# Side-chain preferences of a minibinder against a Fis family regulator

The target was a Fis family transcriptional regulator from Burkholderiaceae, or possibly one domain of it: MLNELTRLTYLSFYMWKAGIGEIDLAVYQAAEDALNQAVAGAERTGVWHLPESHIRALEQMLVAYDGQIATVSARTYMEAVIRLDRVLSQNTPQSPVAKMLATEQLKIRAAGFNS

The starting design was an 85-residue minibinder: MSDELSEEYAERIEAYAIFDAIFKGMLKKYGGDEEKFDEALEEMISGKLSDKTARELAKQGGYDEDNVKKVKKFVKKNFKNILKN

Computed backbone of the complex, before any changes:
């Protein structure tokens, strides 16, 4: 289930990045954080568990996914699958959500909001 | 009833994972043949993909054989509302 949820979260993110669906980027960050913590906990204890706040973020992502998968074109969905598989084939894959958040912070600093 | 995610969400996650696995299997099997890929895709989204073909494609896309037994249930129920554009 963790692998399935992780894959769905990133597919949702790539569809969202392509303009499909309405959800805050913060929800993807929270969902990724939840899954990363669950994986780390499972590696330490052999049993994974999600606290309620993390479950809510994943549920918000799944609600968005429902709308996305009902309306997305087959080509856009295929592109999301290909992008995710390309990232997963890297030796040291970087989180696409973390990369987008870092880019957003740089834009804020360049605009002088950080002064 | 589950105390993590609700049973409804768990079934939805599995349905989407099966759909994704079938789609990946189609990419692996038909990726060099656009006409066959488009035919298989049309059958999948219209709910006409045979159970045998759906199970074979899901397995090629990395889905476990025990979970593949559920593919028929989810294809019939969920896939007709997917990729309507």
């Amino acid at each position: 289930m963790l692998n399935e949820l992780t894959r769905l979260t990133y597919l949702s993110f790539y569809m969202w990045k392509a303009g499909i669906g309405e959800i805050d980027l913060a929800v993807y960050q929270a969902a990724e954080d939840a899954l990363n913590q669950a994986v780390a906990g499972a590696e330490r204890t052999g049993v994974w568990h999600l606290p309620e706040s993390h479950i809510r973020a994943l549920e918000q992502m799944l609600v968005a996914y429902d709308g996305q998968i009902a309306t997305v074109s087959a080509r856009t969905y295929m592109e999301a699958v290909i992008r995710l598989d390309r990232v997963l084939s890297q030796n040291t894959p970087q989180s696409p959500v973390a990369k987008m958040l870092a880019t957003e912070q740089l834009k804020i600093r360049a605009a002088g909001f950080n002064s | 009833m589950s105390d993590e995610l609700s049973e409804e969400y768990a079934e939805r996650i599995e349905a989407y994972a099966i759909f994704d696995a079938i789609f990946k299997g189609m990419l692996k099997k038909y990726g060099g043949d656009e006409e066959k890929f488009d035919e298989a895709l049309e059958e999948m989204i219209s709910g006409k993909l045979s159970d045998k073909t759906a199970r074979e494609l899901a397995k090629q896309g990395g889905y476990d054989e025990d979970n593949v037994k559920k593919v028929k249930k989810f294809v019939k129920k969920n896939f007709k509302n997917i990729l309507k554009n």

The site was largely helical. The binder's first helix lay along a nonpolar strip running from target Leu5, Leu8 and Leu62 to Tyr77, Met78 and Val81, bordered by the charges of target Glu4, Arg7 and Asp66. The binder's C-terminal loop rested near target Ile69.

All structures and binding effects described here were computed, and none was measured. At each step, a script made two swaps in the best design so far.

## The first helix and its flanking loops

The first step put glutamate in place of Ile13, which had packed against target Leu5, Leu8 and Leu62, and tryptophan in place of Phe37, which had grazed target Met78. The variant was expected to bind far less tightly than the starting design and was discarded. It could not be placed reliably on the target. Burying a charge among leucines was a plausible cause, although the tryptophan may have contributed.

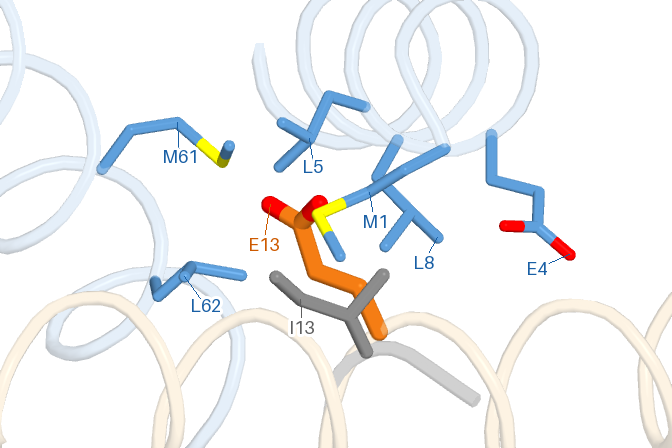
Glutamate (orange) in place of Ile13 (gray), overlaid on the earlier pose, with target residues including Leu5, Leu8 and Leu62 in blue. The close-ups each come from a single predicted structure, whose polar contacts are dashed; a bond that most other predictions lack is treated as absent in the text.

Next came arginine in place of Lys24, which had lain against target Arg7 and Val81, and phenylalanine in place of Ile82, which had touched target Ile69. The model indicated a much stronger interface, and both swaps were carried forward. Arg24 kept the lysine's contacts, including the nearby like charge. Phe82 settled against target Val72, Ser73, Ala74 and Tyr77, making a backbone hydrogen bond to Ala74. Binder Phe79 now covered target Ile69, while binder Leu83 lost its bond there. The reseated loop seemed the likelier source of the gain, but neither swap was tested alone.

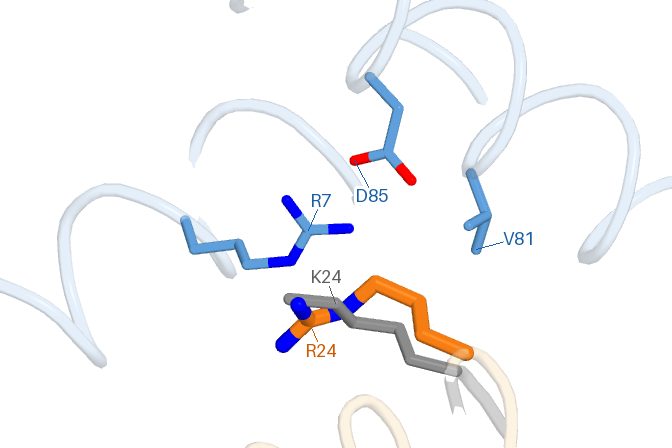
Arginine in place of Lys24, with target Arg7, Val81 and Asp85.

The third step placed tyrosine in place of Met1, which had grazed target Trp48, and glutamine in place of Phe79, the cover for target Ile69. The modeled complex suggested much looser binding than in the best design so far, and neither swap was kept. Tyr1 reached target His49 and Leu50, but Gln79 found no stable partner. Losing nonpolar packing in the loop may have outweighed the gain at the tip.

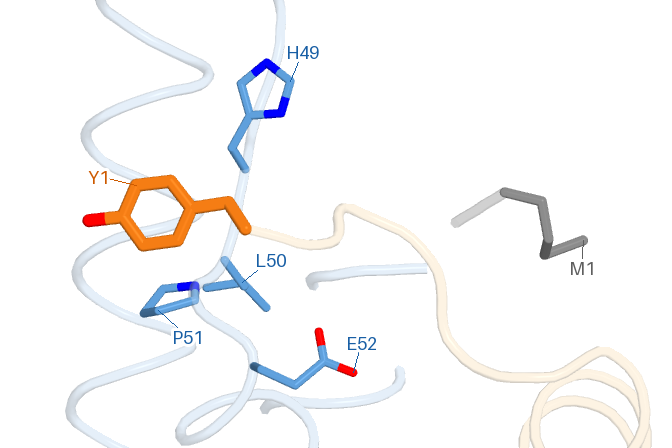
Tyrosine in place of Met1, with the old binder overlaid on the new pose beside target His49 and Leu50.

Aspartate was then tried in place of both Glu4, which had touched target Ile55, and Arg24, beside target Arg7 and Val81. This binder was predicted to engage the target less tightly and was dropped. Asp4 preserved its contact, whereas Asp24 lost both partners and sat near the like charge of target Asp85. Short reach and repulsion probably defeated any attraction to target Arg7.

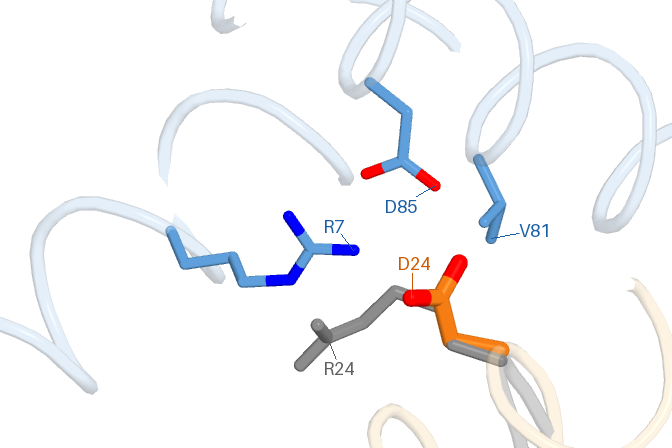
Aspartate in place of Arg24, with target Arg7, Val81 and Asp85.

The fifth step introduced isoleucine in place of Phe19, which had rested on target Tyr77, and leucine in place of Phe23, which had spanned target Tyr77, Met78 and Val81. The pair seemed to hurt predicted binding severely and was rejected. No reliable pose emerged, suggesting that smaller aliphatic groups could not stand in for one or both rings.

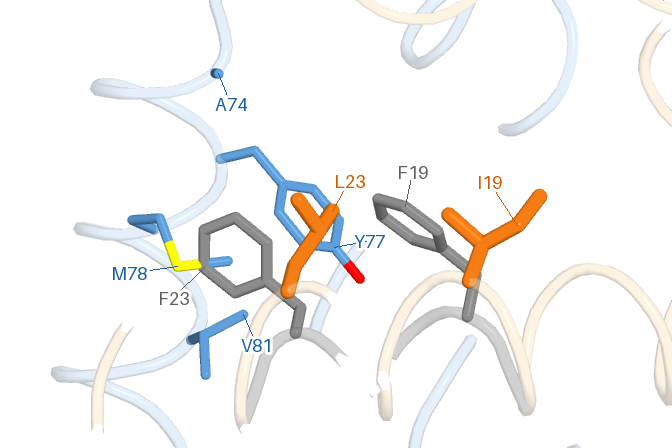
Isoleucine in place of Phe19 and leucine in place of Phe23, with target Tyr77, Met78 and Val81.

Phenylalanine in place of Tyr16 followed, with histidine in place of Leu27, a neighbor of target Met78. The tyrosine had touched target Leu8, Tyr65 and Ile69 and hydrogen-bonded to Asp66. Computed affinity was sharply reduced, and the variant was set aside. Phe16 traded target Asp66 and Ile69 for Arg7 and Leu11, while His27 touched target Met78 and Ile82. The missing hydroxyl may have anchored the ring, though a polar histidine could also have been costly.

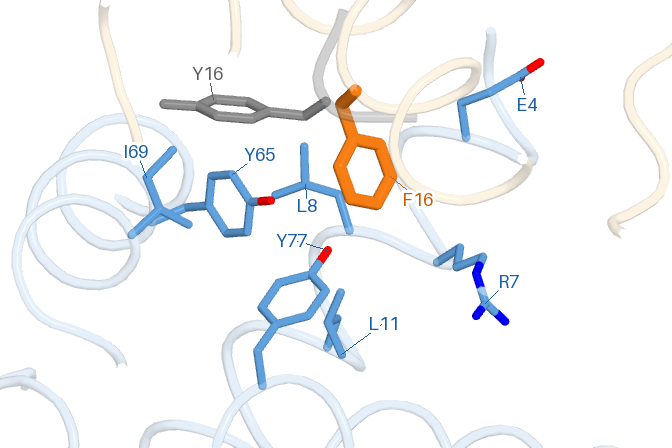
Phenylalanine in place of Tyr16, with target Arg7, Leu8, Leu11, Tyr65 and Ile69.

## The N-terminal loop and the center of the site

The seventh step put serine in place of Met1, marginally in contact with target Trp48, and phenylalanine in place of Leu5, which had touched the target's own Leu5. The variant was expected to bind more tightly and became the best design so far. Ser1 made no lasting contact, but Phe5 reached target Leu5, Leu50, Ile55, Leu58 and Glu59. Fuller coverage of this mostly nonpolar patch was the likely benefit, although the swaps were not separated. The gain came despite the loss of binder Asp20's hydrogen bond to target Tyr77.

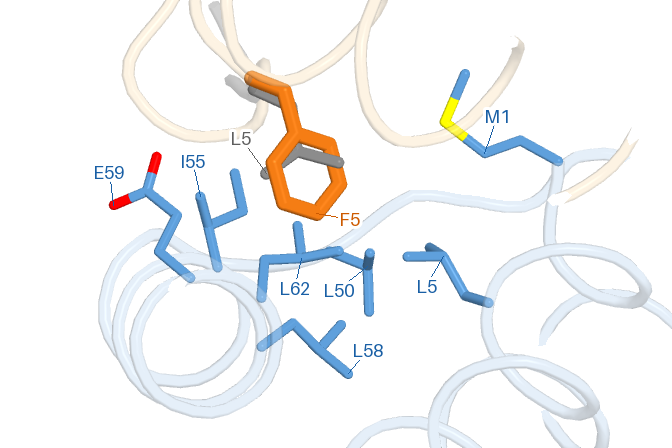
Phenylalanine in place of Leu5, with target Leu5, Leu50, Ile55, Leu58 and Glu59.

Lysine was next put in place of Tyr16, the partner of target Leu8, Tyr65, Asp66 and Ile69. With it came tyrosine in place of Asp20, which had formed a salt bridge with target Arg7 and touched Leu11. According to the model, the interface weakened greatly, so neither swap was retained. No dependable pose was found, plausibly because a central ring and two polar anchors had been removed together.

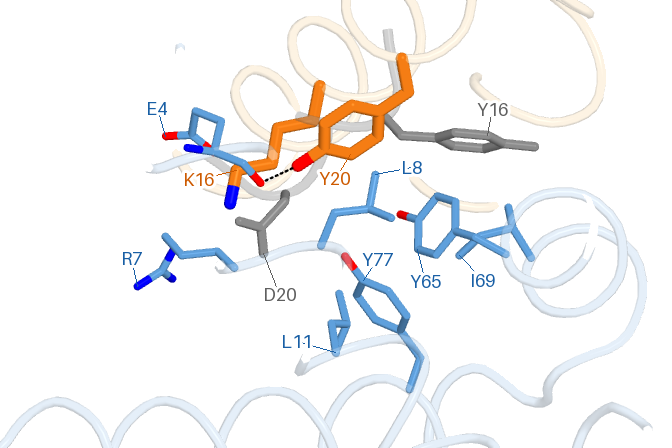
Lysine in place of Tyr16 and tyrosine in place of Asp20, with target Arg7, Leu8, Leu11 and Tyr65.

The ninth step combined valine in place of Arg24, which had lain along target Arg7 and Val81, with tryptophan in place of Phe79, on target Ile69. The modeled complex pointed to far looser binding, and the pair was dropped. Trp79 still covered the isoleucine, but Val24 scarcely reached the target. As with aspartate, removing the positive charge apparently did not compensate for a shorter side chain.

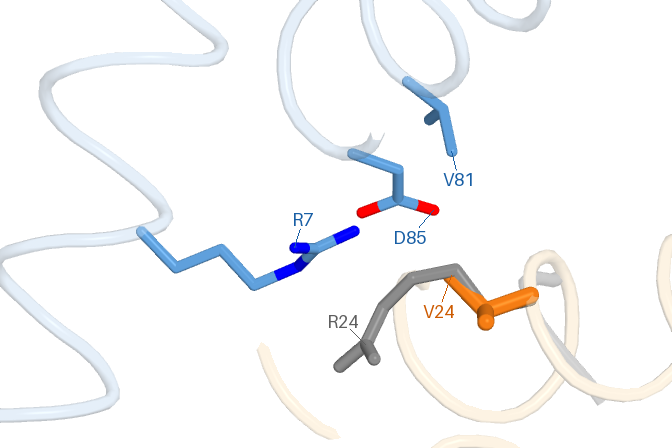
Valine in place of Arg24, with target Arg7, Val81 and Asp85.

## The C-terminal loop and the charged border

Leucine was then tried in place of Phe79, on target Ile69, with histidine in place of Asn81, which had hydrogen-bonded to the backbone of target Ala70. In the prediction, this binder engaged the target less tightly than the best design so far, and it was not kept. Leu79 retained its contact, and His81 bonded to the backbone of target Ile69 and Val72. However, binder Phe82 lost its bond to target Ala74, hinting at a less favorable seating of the loop.

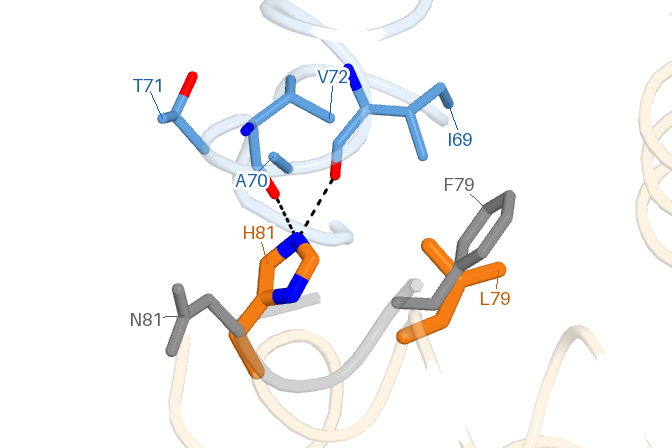
Leucine in place of Phe79 and histidine in place of Asn81, with target Ile69, Ala70 and Val72.

The eleventh step put phenylalanine in place of Tyr9, which had touched target Glu59 and Leu62, and valine in place of Phe82, which had rested on target Val72, Ala74 and Tyr77. These swaps appeared very damaging to predicted binding and were discarded. Phe9 kept its partners and added target Val63, whereas Val82 touched only target Ile69 and lacked the backbone bond. This resembled the starting isoleucine and suggested that the earlier gain in the loop had been undone.

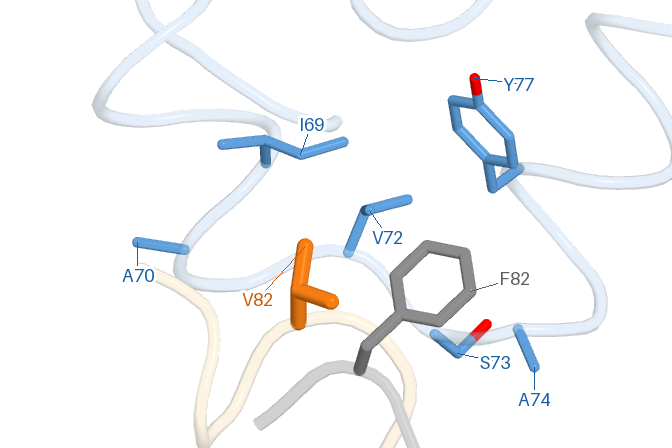
Valine in place of Phe82, with target Ile69, Val72, Ala74 and Tyr77.

Valine in place of Asp3, which had skimmed target His49, Leu50 and Ile55, was paired with lysine in place of Asp20, the salt-bridge partner of target Arg7. Predicted affinity was reduced, and the variant was rejected. Val3 remained peripheral. Lys20 packed against target Leu11 and Leu84 but brought a positive charge beside Arg7, probably turning attraction into repulsion.

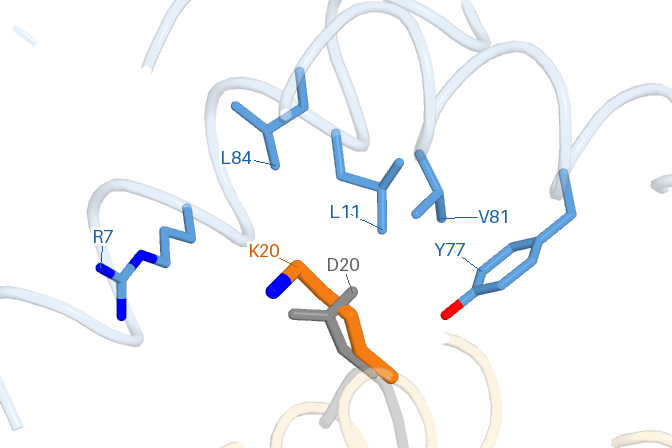
Lysine in place of Asp20, with target Arg7, Leu11 and Leu84.

The thirteenth step put isoleucine in place of both Tyr16, which had engaged target Leu8, Tyr65, Asp66 and Ile69, and Phe82, on target Val72, Ala74 and Tyr77. The variant was expected to bind far less tightly and was set aside. Ile82 kept much of the packing and the backbone bond this time, adding another to target Val72. Ile16 lost target Asp66 and Ile69, so the missing tyrosine may have accounted for much of the decline.

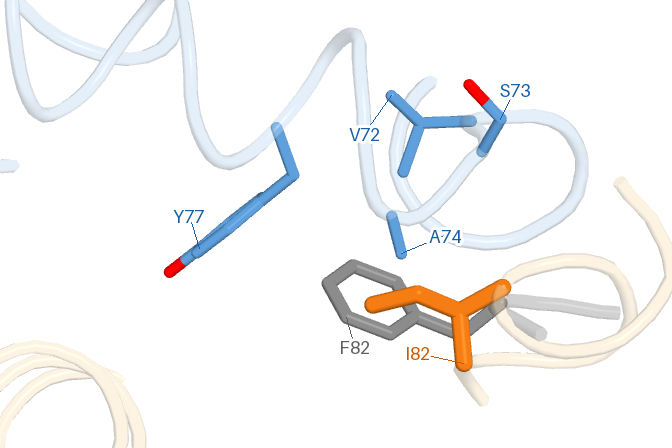
Isoleucine in place of Phe82, with target Val72, Ala74 and Tyr77.

Methionine in place of Asn78, which had brushed target Ile69 and Ala70, came with tryptophan in place of Phe82, on target Val72, Ala74 and Tyr77. The model indicated a weaker interface, and neither swap was adopted. Met78 touched target Asp66. Trp82 retained the packing partners but bonded to the backbone of target Ile69 and Val72 instead of Ala74, while binder Tyr63 lost its hydrogen bond to target Glu4. The larger ring may have shifted the binder.

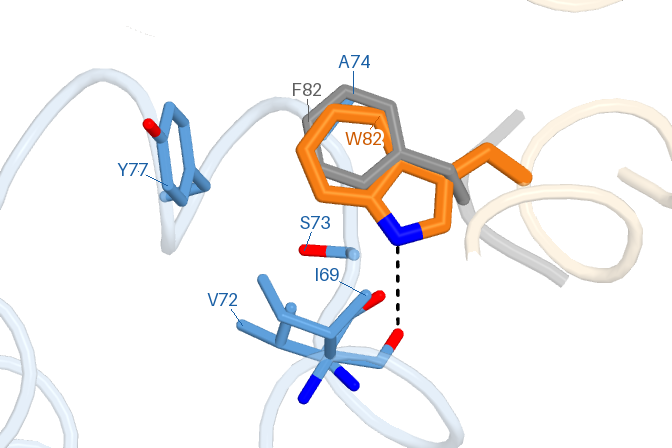
Tryptophan in place of Phe82, with target Ile69, Val72, Ala74 and Tyr77.

The fifteenth step introduced isoleucine in place of Phe79, on target Ile69, and proline in place of Phe82, which had both packed against and bonded to target Ala74. The modeled complex implied much looser binding, and the pair was dropped. Ile79 held its contact, but Pro82 only grazed target Ile69, and binder Asn81 lost its bond to target Ala70. Proline, which is rigid and lacks an amide hydrogen, probably could not support the backbone pairing.

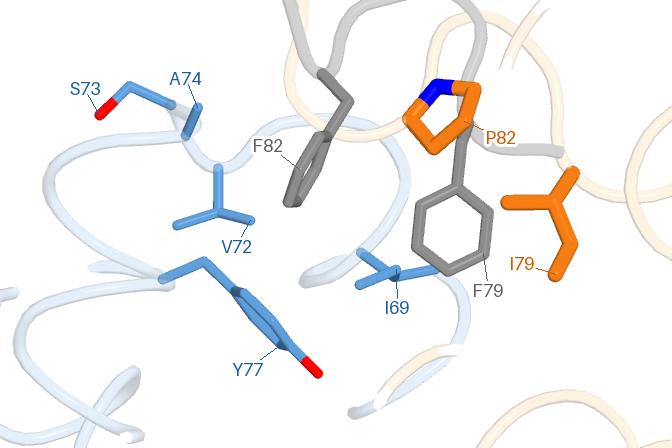
Isoleucine in place of Phe79 and proline in place of Phe82, with target Ile69, Val72, Ala74 and Tyr77.

Phenylalanine was then put in place of Asp20, the partner of target Arg7 and Leu11, with methionine in place of Asn78, near target Ile69 and Ala70. This binder was predicted to engage the target far less tightly and was discarded. Met78 made little contact. Phe20 packed against target Arg7, Leu11, Val81 and Leu84, but the salt bridge vanished and binder Arg24 lost its packing. The added nonpolar contact apparently did not repay those losses.

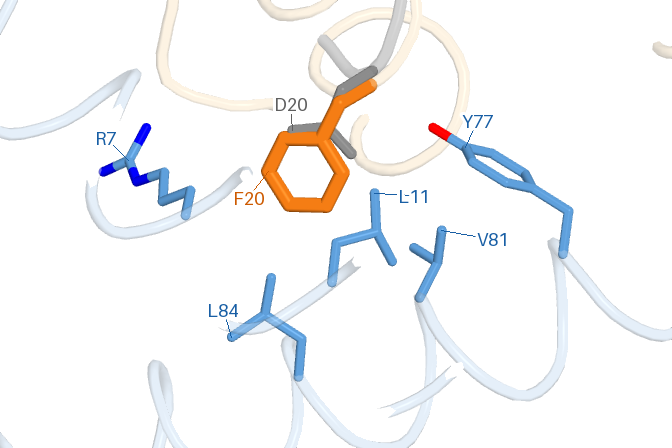
Phenylalanine in place of Asp20, with target Arg7, Leu11, Val81 and Leu84.

## The interface as a whole

The best design overall came from the seventh step, carried Ser1, Phe5, Arg24 and Phe82, and was predicted to bind far more tightly than the starting design.

Its sequence was: SSDEFSEEYAERIEAYAIFDAIFRGMLKKYGGDEEKFDEALEEMISGKLSDKTARELAKQGGYDEDNVKKVKKFVKKNFKNFLKN

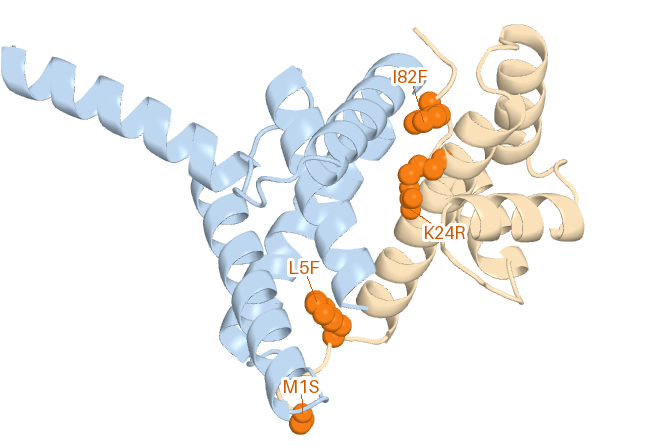
The final complex, with the target in pale blue, the binder in pale orange and the side chains that differ from the start as orange spheres.

Because every swap had a companion, preferences at single positions remained inferences. Along the binder's first helix, the predictions favored nonpolar Ile13 among the target's leucines, aromatic Phe19 and Phe23 over target Tyr77, and a long side chain at position 24 reaching target Val81. They also favored two polar anchors, with Tyr16 bonded to target Asp66 and Asp20 paired with target Arg7.

In the binder's loops, the predictions favored phenylalanine at position 5 against the patch around target Ile55, at position 79 over target Ile69, and at position 82, where ring packing accompanied a backbone bond to target Ala74. They disfavored charge in the nonpolar strip, short side chains at position 24, loss of the acid at position 20, and valine, proline or tryptophan at position 82. New contacts generally did not help predicted binding when they came at the expense of these anchors.